The surface this nanobody covered on its target, a BolA family transcriptional regulator, consisted of a helical face, a short loop and the edge of a neighbouring strand.

Target sequence: MPVSSADIEAALREALAPQTLEVRDDSHLHAGHAGAREGRHFHVLVVSDRFNQLSRLKRHRLVYDALYLLIPRGIHALAIDARAPGD

Starting nanobody sequence: EVQLLESGGGEVQPGGSLRLSCAASGFALEDYPMSWYRQAPGKQREWVSVIAPNGARDYAESVKGRFTISRDNAKNTLYLQMSSLRAEDTAVYYCVRHDREISGDVVRVETYWGQGTLVTVKP

Predicted complex (target, then binder):
Amino acid sequence: MPVSSADIEAALREALAPQTLEVRDDSHLHAGHAGAREGRHFHVLVVSDRFNQLSRLKRHRLVYDALYLLIPRGIHALAIDARAPGD
Amino acid sequence: EVQLLESGGGEVQPGGSLRLSCAASGFALEDYPMSWYRQAPGKQREWVSVIAPNGARDYAESVKGRFTISRDNAKNTLYLQMSSLRAEDTAVYYCVRHDREISGDVVRVETYWGQGTLVTVKP
Repeated sequence: MPVSSADIEAALREALAPQTLEVRDDSHLHAGHAGAREGRHFHVLVVSDRFNQLSRLKRHRLVYDALYLLIPRGIHALAIDARAPGD
Repeated sequence: EVQLLESGGGEVQPGGSLRLSCAASGFALEDYPMSWYRQAPGKQREWVSVIAPNGARDYAESVKGRFTISRDNAKNTLYLQMSSLRAEDTAVYYCVRHDREISGDVVRVETYWGQGTLVTVKP
């Protein structure tokens, strides 16, 4: 089964307990992308206390780590907007 | 140089067992999500199993309860223990490393594939 935005939402809610979560499937914007295997492109907006005092790089790692088990099921790219509540 | 070298494939009777190995070099395999995929003749590649850096594991529904993914970090080797094999498990099995590349606010997933090892389950 291809990965869906709902799968990503469920994983992020469980791992990050976000105050705000929006997941958008942007795959149509990348159709015909050269190179590898067919994969899906997602945009993620996530607001979570887990991001407090973390750099953007560390925030991206937390998002990616939450999705480790879904990555092989077809995630090709994640555009990540990760915010703490007071940002 | 990154290399993934699969071994352990062969012929087996239905109900039999095999253990596939994937020797990794050029990187520490525990730092990346690692998967097994397979491709049966005339079919598309399908994901079989993943092990994450934190040790979490998952399996395709078709192999749950029969296959176990594991790794030995000291040997830098990924394993797939296959039991209760069926004819539909016949395929070339591939070891795959899932990379990430960060560019601005985008994390791209890149994949690196081994050469594959053939498993044939006799009808």

All structures and outcomes described here were predicted by computer, and none was tested experimentally.

In the starting design, the binder's Pro33, Ala52 and Pro53 gathered around target Tyr68, while its Val50, Ala56 and Asp58 lay against target Leu69. Framework residues Tyr37 and Trp47 met target Pro72. CDR3 ran beside the strand, with Asp105, Val107 and Val109 forming backbone hydrogen bonds to target Ile80, Leu78 and His76, respectively. Each candidate was made from, and compared with, the best design so far, called the parent.

The first candidate, Asp58→Leu in CDR2, ranked worse than the starting design. The aspartate had rested against target Leu69. Leucine might seem a natural partner for that hydrophobic residue, but the complex could not be modelled reliably, so the contacts offered no explanation.

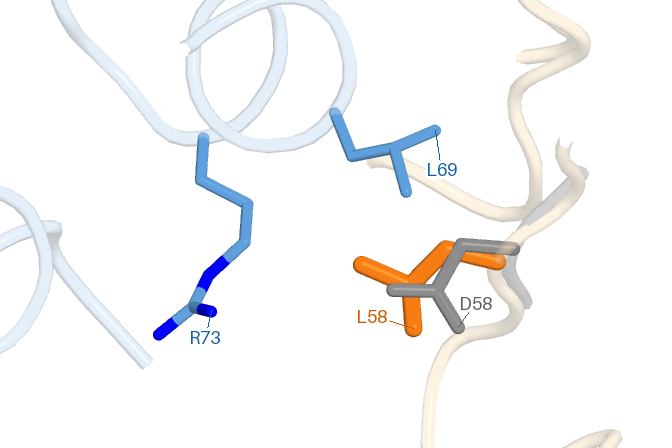
Asp58→Leu is shown near target Leu69 and Arg73, with the old side chain gray, the new one orange and target residues blue. Here and below, any dashes link polar atoms that lie close in one sampled model; a bond that most other predictions lack is treated as absent in the text.

Arg57→Tyr/Asp105→Gly was predicted to be tolerated, with no gain to carry forward. Binder position 57 only grazed target Leu69 with either side chain. Glycine at 105 gave up the backbone hydrogen bond to target Ile80 and kept only faint contacts nearby, at no evident net cost in this pairing.

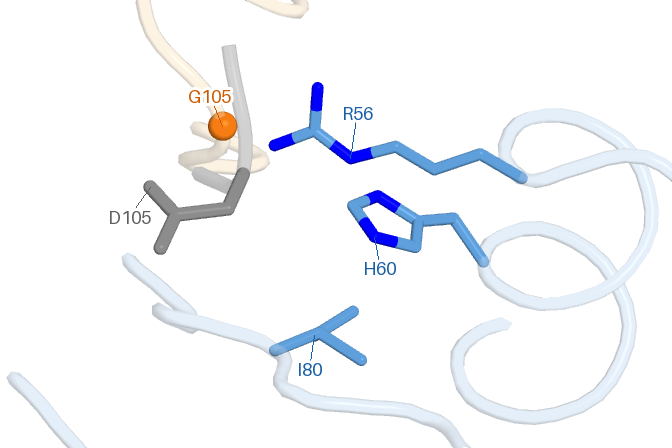
Asp105→Gly is shown with target Arg56, His60 and Ile80.

Pro53→Leu was expected to hurt. The proline ring had lain against target Tyr68, and no dependable binding arrangement emerged with leucine. Proline both restrains a loop and fits well against aromatic rings, so either property may have been missed.

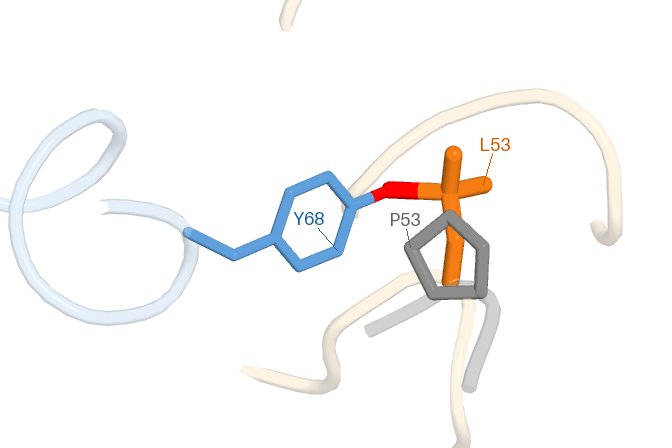
Pro53→Leu appears beside target Tyr68.

With Arg57→Leu, predicted affinity stayed about the same. Like arginine and tyrosine before it, leucine merely brushed target Leu69, suggesting that this CDR2 side chain contributed little to the interface. The starting design remained the parent.

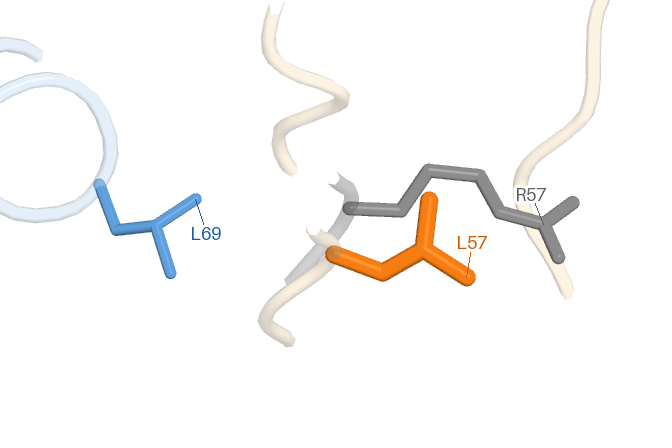
Arg57→Leu is drawn with target Leu69.

Ala52→Tyr/Val109→Met was predicted to be severely damaging. Binder Ala52 had touched target Tyr68, while Val109 in CDR3 had nestled among target Ile71, Ile75 and His76. Larger side chains could have crowded either site, but the modelled complex was too uncertain to show this, and neither replacement could be blamed individually.

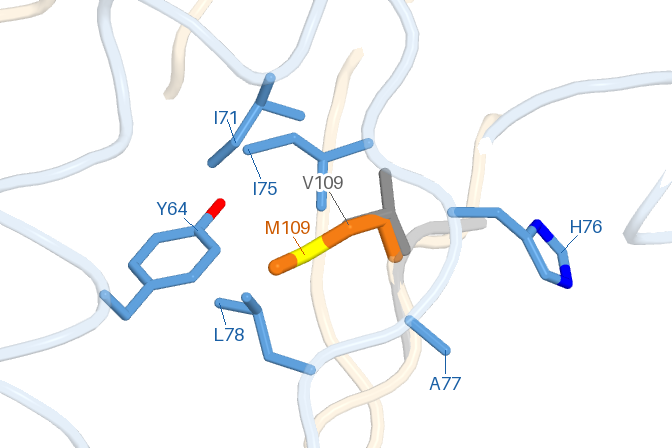
Val109→Met is shown among target Tyr64, Ile71, Ile75, His76, Ala77 and Leu78.

Predicted affinity decreased with Val107→Gln. The backbone hydrogen bond to target Leu78 survived, but the valine's packing against target His60, Tyr64 and Ile80 disappeared, and binder Val109 lost touch with target Ile75. A flexible polar amide was probably a poor substitute for a compact hydrophobic group on this patch.

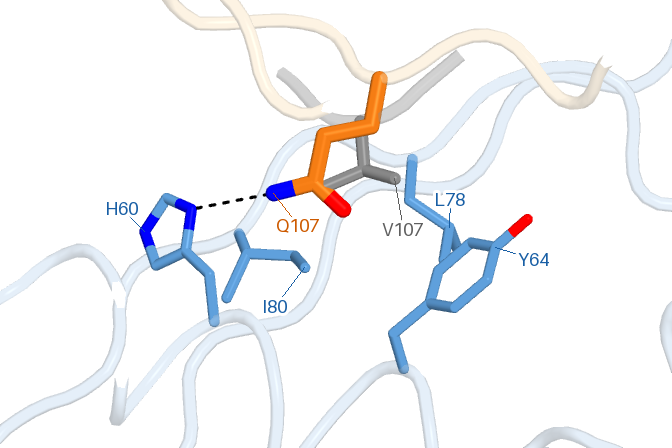
Val107→Gln appears with target His60, Tyr64, Leu78 and Ile80.

Ile102→Arg/Val109→Ile ranked far better and became the parent. Arginine at 102 in CDR3 kept the contact with target Leu57 and added packing and a hydrogen bond to target His60, despite lying near the target's positively charged Arg56. Isoleucine at 109 preserved the valine's contacts and, being a carbon larger, also reached target Tyr64, which binder Val107 no longer touched. Either the new polar contact or the fuller hydrophobic fit could have driven the gain.

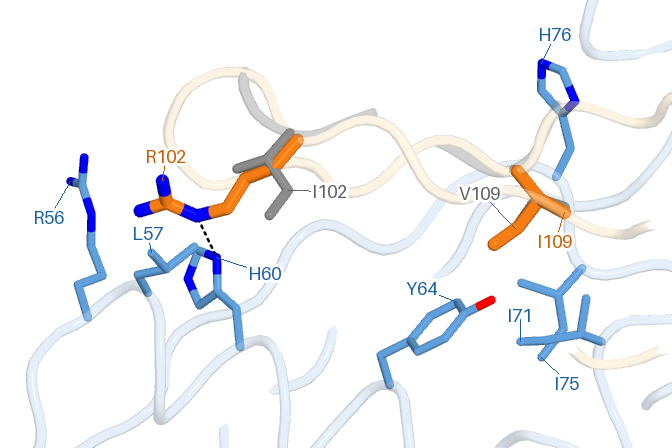
Ile102→Arg/Val109→Ile is shown with target Arg56, Leu57, His60, Tyr64, Ile71, Ile75 and His76.

On this parent, Ala56→Phe/Val107→Trp was expected to hurt. Phenylalanine touched target Leu69, as alanine had. Tryptophan spread across target Leu57, His60, Arg61 and Tyr64 and hydrogen-bonded to the histidine, while binder Arg102 lost its hold on that same residue and binder Arg100 stopped packing against target Arg61. The large ring may have displaced useful interactions, although its effect was not isolated. A residue can gain contacts at its neighbours' expense.

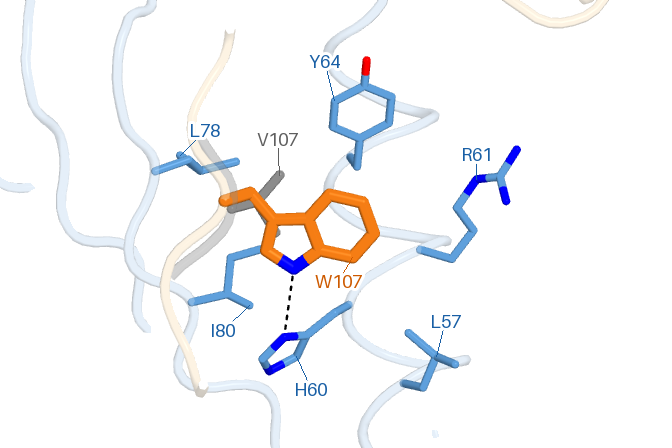
Val107→Trp is drawn with target Leu57, His60, Arg61, Tyr64, Leu78 and Ile80.

His98→Met, near the start of CDR3, ranked about level with the parent and was not kept. Histidine had touched target Ile71 and Pro72, whereas methionine reached only the proline. The contact from this position to Ile71 therefore seemed dispensable.

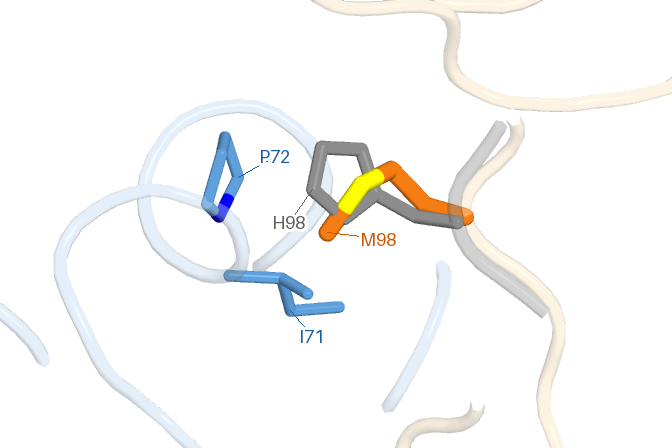
His98→Met appears beside target Ile71 and Pro72.

Arg108→Trp left predicted affinity essentially unchanged. This CDR3 arginine had only skimmed target His41, His76 and Ala77, and tryptophan settled against all of them as well as target His33. The contacts did not explain why the broader coverage brought no benefit, and the parent kept its arginine.

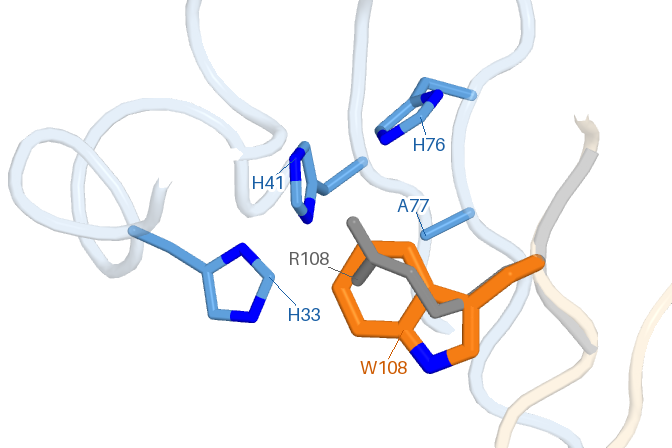
Arg108→Trp is shown with target His33, His41, His76 and Ala77.

Asp105→Thr was predicted to be damaging. In the current parent, the aspartate formed a salt bridge with target Arg56, which neutral threonine lost while retaining the backbone bond to target Ile80. Glycine had been tolerated here earlier, but in a parent lacking both that bridge and binder Arg102. The negative charge may have become useful once Arg102 sat close to the target's arginine.

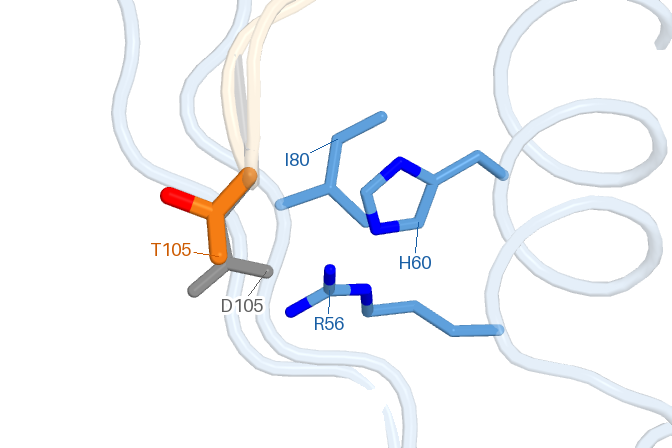
Asp105→Thr is drawn with target Arg56, His60 and Ile80.

Predicted affinity decreased sharply with Pro53→Ile. Isoleucine made no lasting contact with the target, giving up the proline's place on target Tyr68. Binder Val50 also lost target Leu69, and binder His98 lost target Ile71, although Val107 in CDR3 regained target Tyr64. Together with the leucine result, this suggested that proline's shape mattered more than hydrophobicity alone.

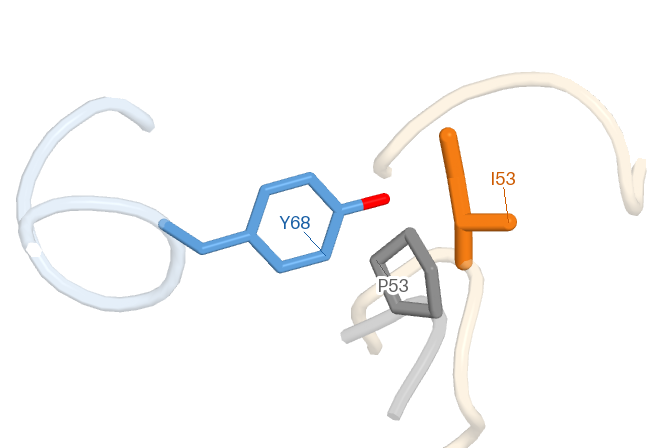
Pro53→Ile appears next to target Tyr68.

Ala52→Gly/Asp58→Tyr ranked far worse. Without its methyl group, binder position 52 scarcely reached target Tyr68, which now met binder Asn54 through packing and a hydrogen bond. The new tyrosine lay against target Leu69, but binder Val50 and Ala56 both lost that residue. CDR2 appeared to have settled into a poorer fit, for which either replacement could have been responsible.

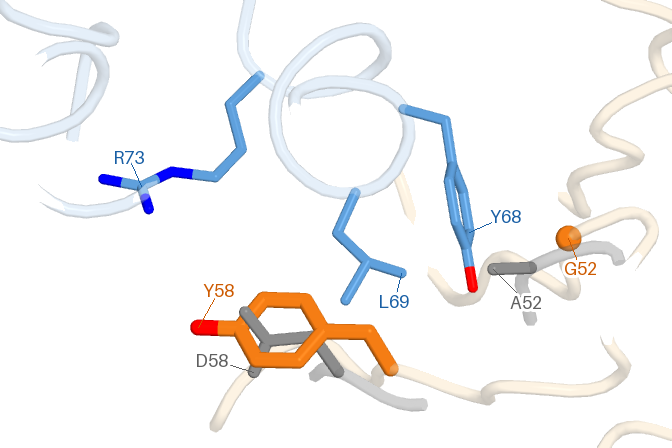
Ala52→Gly/Asp58→Tyr is shown with target Tyr68, Leu69 and Arg73.

Pro33→Leu in CDR1 was predicted to be advantageous and was carried forward. Leucine maintained the contact with target Tyr68 and extended to target Ile71 and Pro72. Binder His98 let go of Ile71, while binder Asp58 and Val107 gained contact with target Leu69 and His60, respectively. This replacement came alone, so the improvement belonged to it, probably because the longer side chain filled a hydrophobic space that proline had left open.

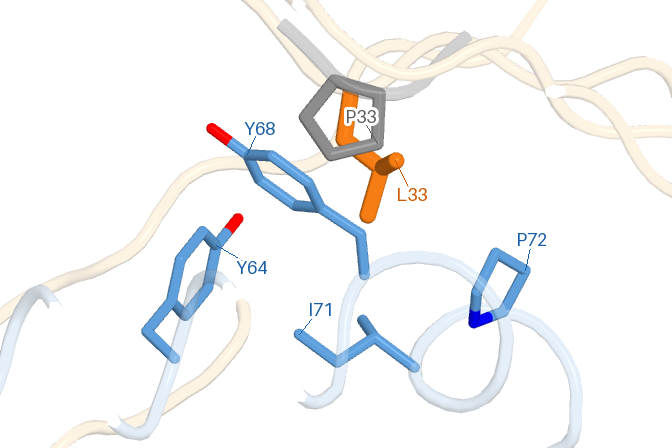
Pro33→Leu is drawn with target Tyr64, Tyr68, Ile71 and Pro72.

In the parent now carrying Leu33, Arg102 and Ile109, Ile109→Thr was predicted to be tolerated, though it was not adopted. Threonine lost target Ile75 and exchanged packing against target Tyr64 for a hydrogen bond. Elsewhere, binder Val107 reached that tyrosine and binder Arg100 formed a salt bridge with target Asp65. These gains may have offset the smaller hydrophobic surface.

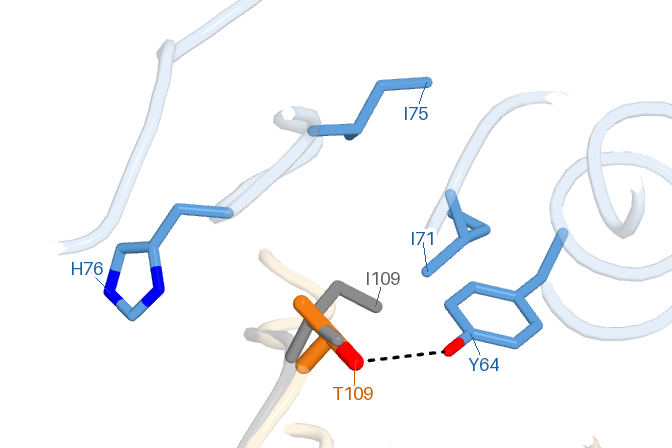
Ile109→Thr appears among target Tyr64, Ile71, Ile75 and His76.

Val107→Tyr/Ile109→Tyr was expected neither to help nor to hurt, and the parent stood. Both tyrosines preserved the existing packing and backbone bonds, and the one at 107 added a hydrogen bond to target His60. In CDR2, Asn54 gained a hydrogen bond to target Tyr68, but Pro53 lost that residue, and Val50 and Asp58 lost target Leu69. CDR3 could apparently accommodate aromatic rings, with gains and losses across the interface roughly cancelling.

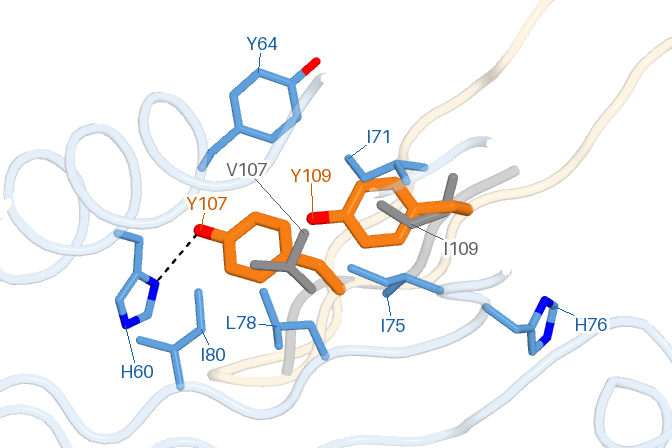
Val107→Tyr/Ile109→Tyr is shown with target His60, Tyr64, Ile71, Ile75, His76, Leu78 and Ile80.

Ala52→Glu caused a large decrease in predicted affinity. Glutamate still touched target Tyr68, but binder Val50 and Ala56 came away from target Leu69, and binder Val107 from target His60. New contacts elsewhere, including a hydrogen bond from binder Arg108 to target His76, did not compensate. A longer, charged side chain probably fitted poorly into this snug, largely hydrophobic site.

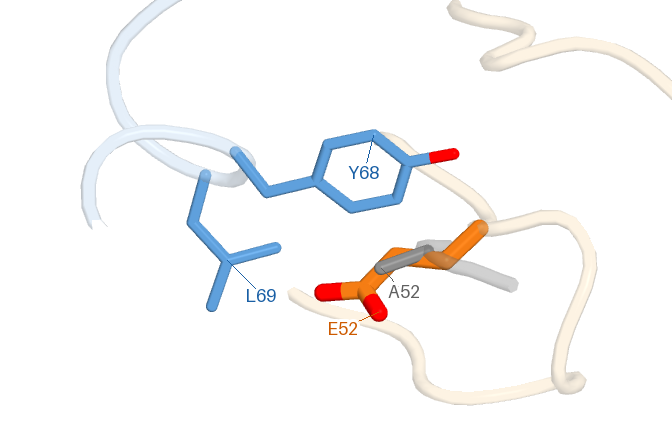
Ala52→Glu is drawn beside target Tyr68 and Leu69.

Ala52→Gly/Ile109→Val ranked worse than the parent. Glycine again hardly touched target Tyr68, and valine kept its backbone pairing with target His76 but fell short of target Tyr64 and Ile75. Binder Pro53 also lost Tyr68, and binder Leu33 lost target Pro72. Removing a carbon at each site plausibly loosened the fit, though the two effects could not be separated.

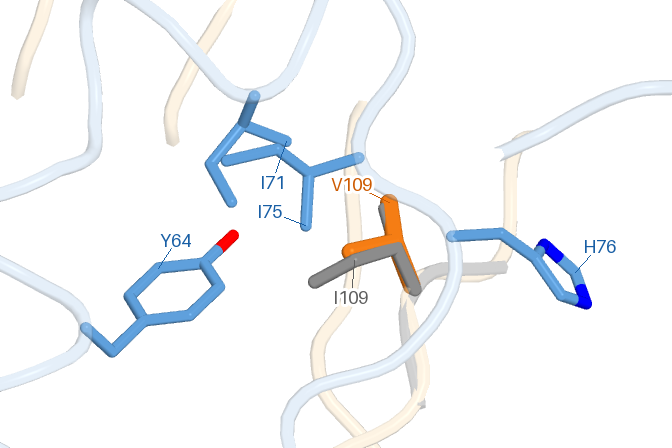
Ile109→Val appears with target Tyr64, Ile71, Ile75 and His76.

The best design overall carried Pro33→Leu/Ile102→Arg/Val109→Ile. It ranked far better than the starting nanobody, and its interface was predicted with confidence.

Final nanobody sequence: EVQLLESGGGEVQPGGSLRLSCAASGFALEDYLMSWYRQAPGKQREWVSVIAPNGARDYAESVKGRFTISRDNAKNTLYLQMSSLRAEDTAVYYCVRHDRERSGDVVRIETYWGQGTLVTVKP

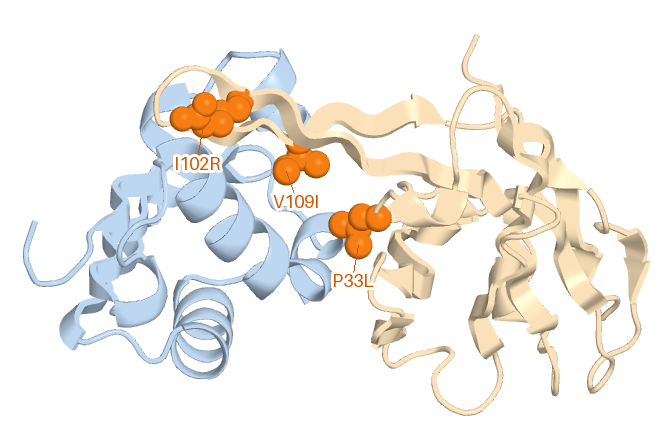
The whole final complex is shown with the target pale blue, the binder pale orange and the side chains of Pro33→Leu/Ile102→Arg/Val109→Ile as orange spheres.

Around the target's Tyr68, Leu69, Ile71 and Pro72, the predictions favored a close hydrophobic fit, with leucine at binder position 33, a small alanine at 52 and proline at 53. Along the target's loop and strand, they favored CDR3 backbone pairing supported by side chains that packed well, namely valine at 107 and isoleucine at 109, although threonine at 109 or tyrosines at both were tolerated. Near target His60 and Arg56, the preferred binder combined Arg102, which arrived together with Ile109, with a negatively charged Asp105.

The predictions argued against disturbing the binder's Ala52 or Pro53, placing bulky hydrophobic residues at 58, putting glutamine at 107, or removing the charge at 105 once its salt bridge had formed. Tryptophan at 107 and methionine at 109 remained suspect, each having appeared only in a pair that ranked lower. Replacements at 57, 98 and 108 made little difference. Added contacts were not enough in themselves: the favored replacements extended the binder's reach while leaving its CDR2 fit and CDR3 backbone pairing intact.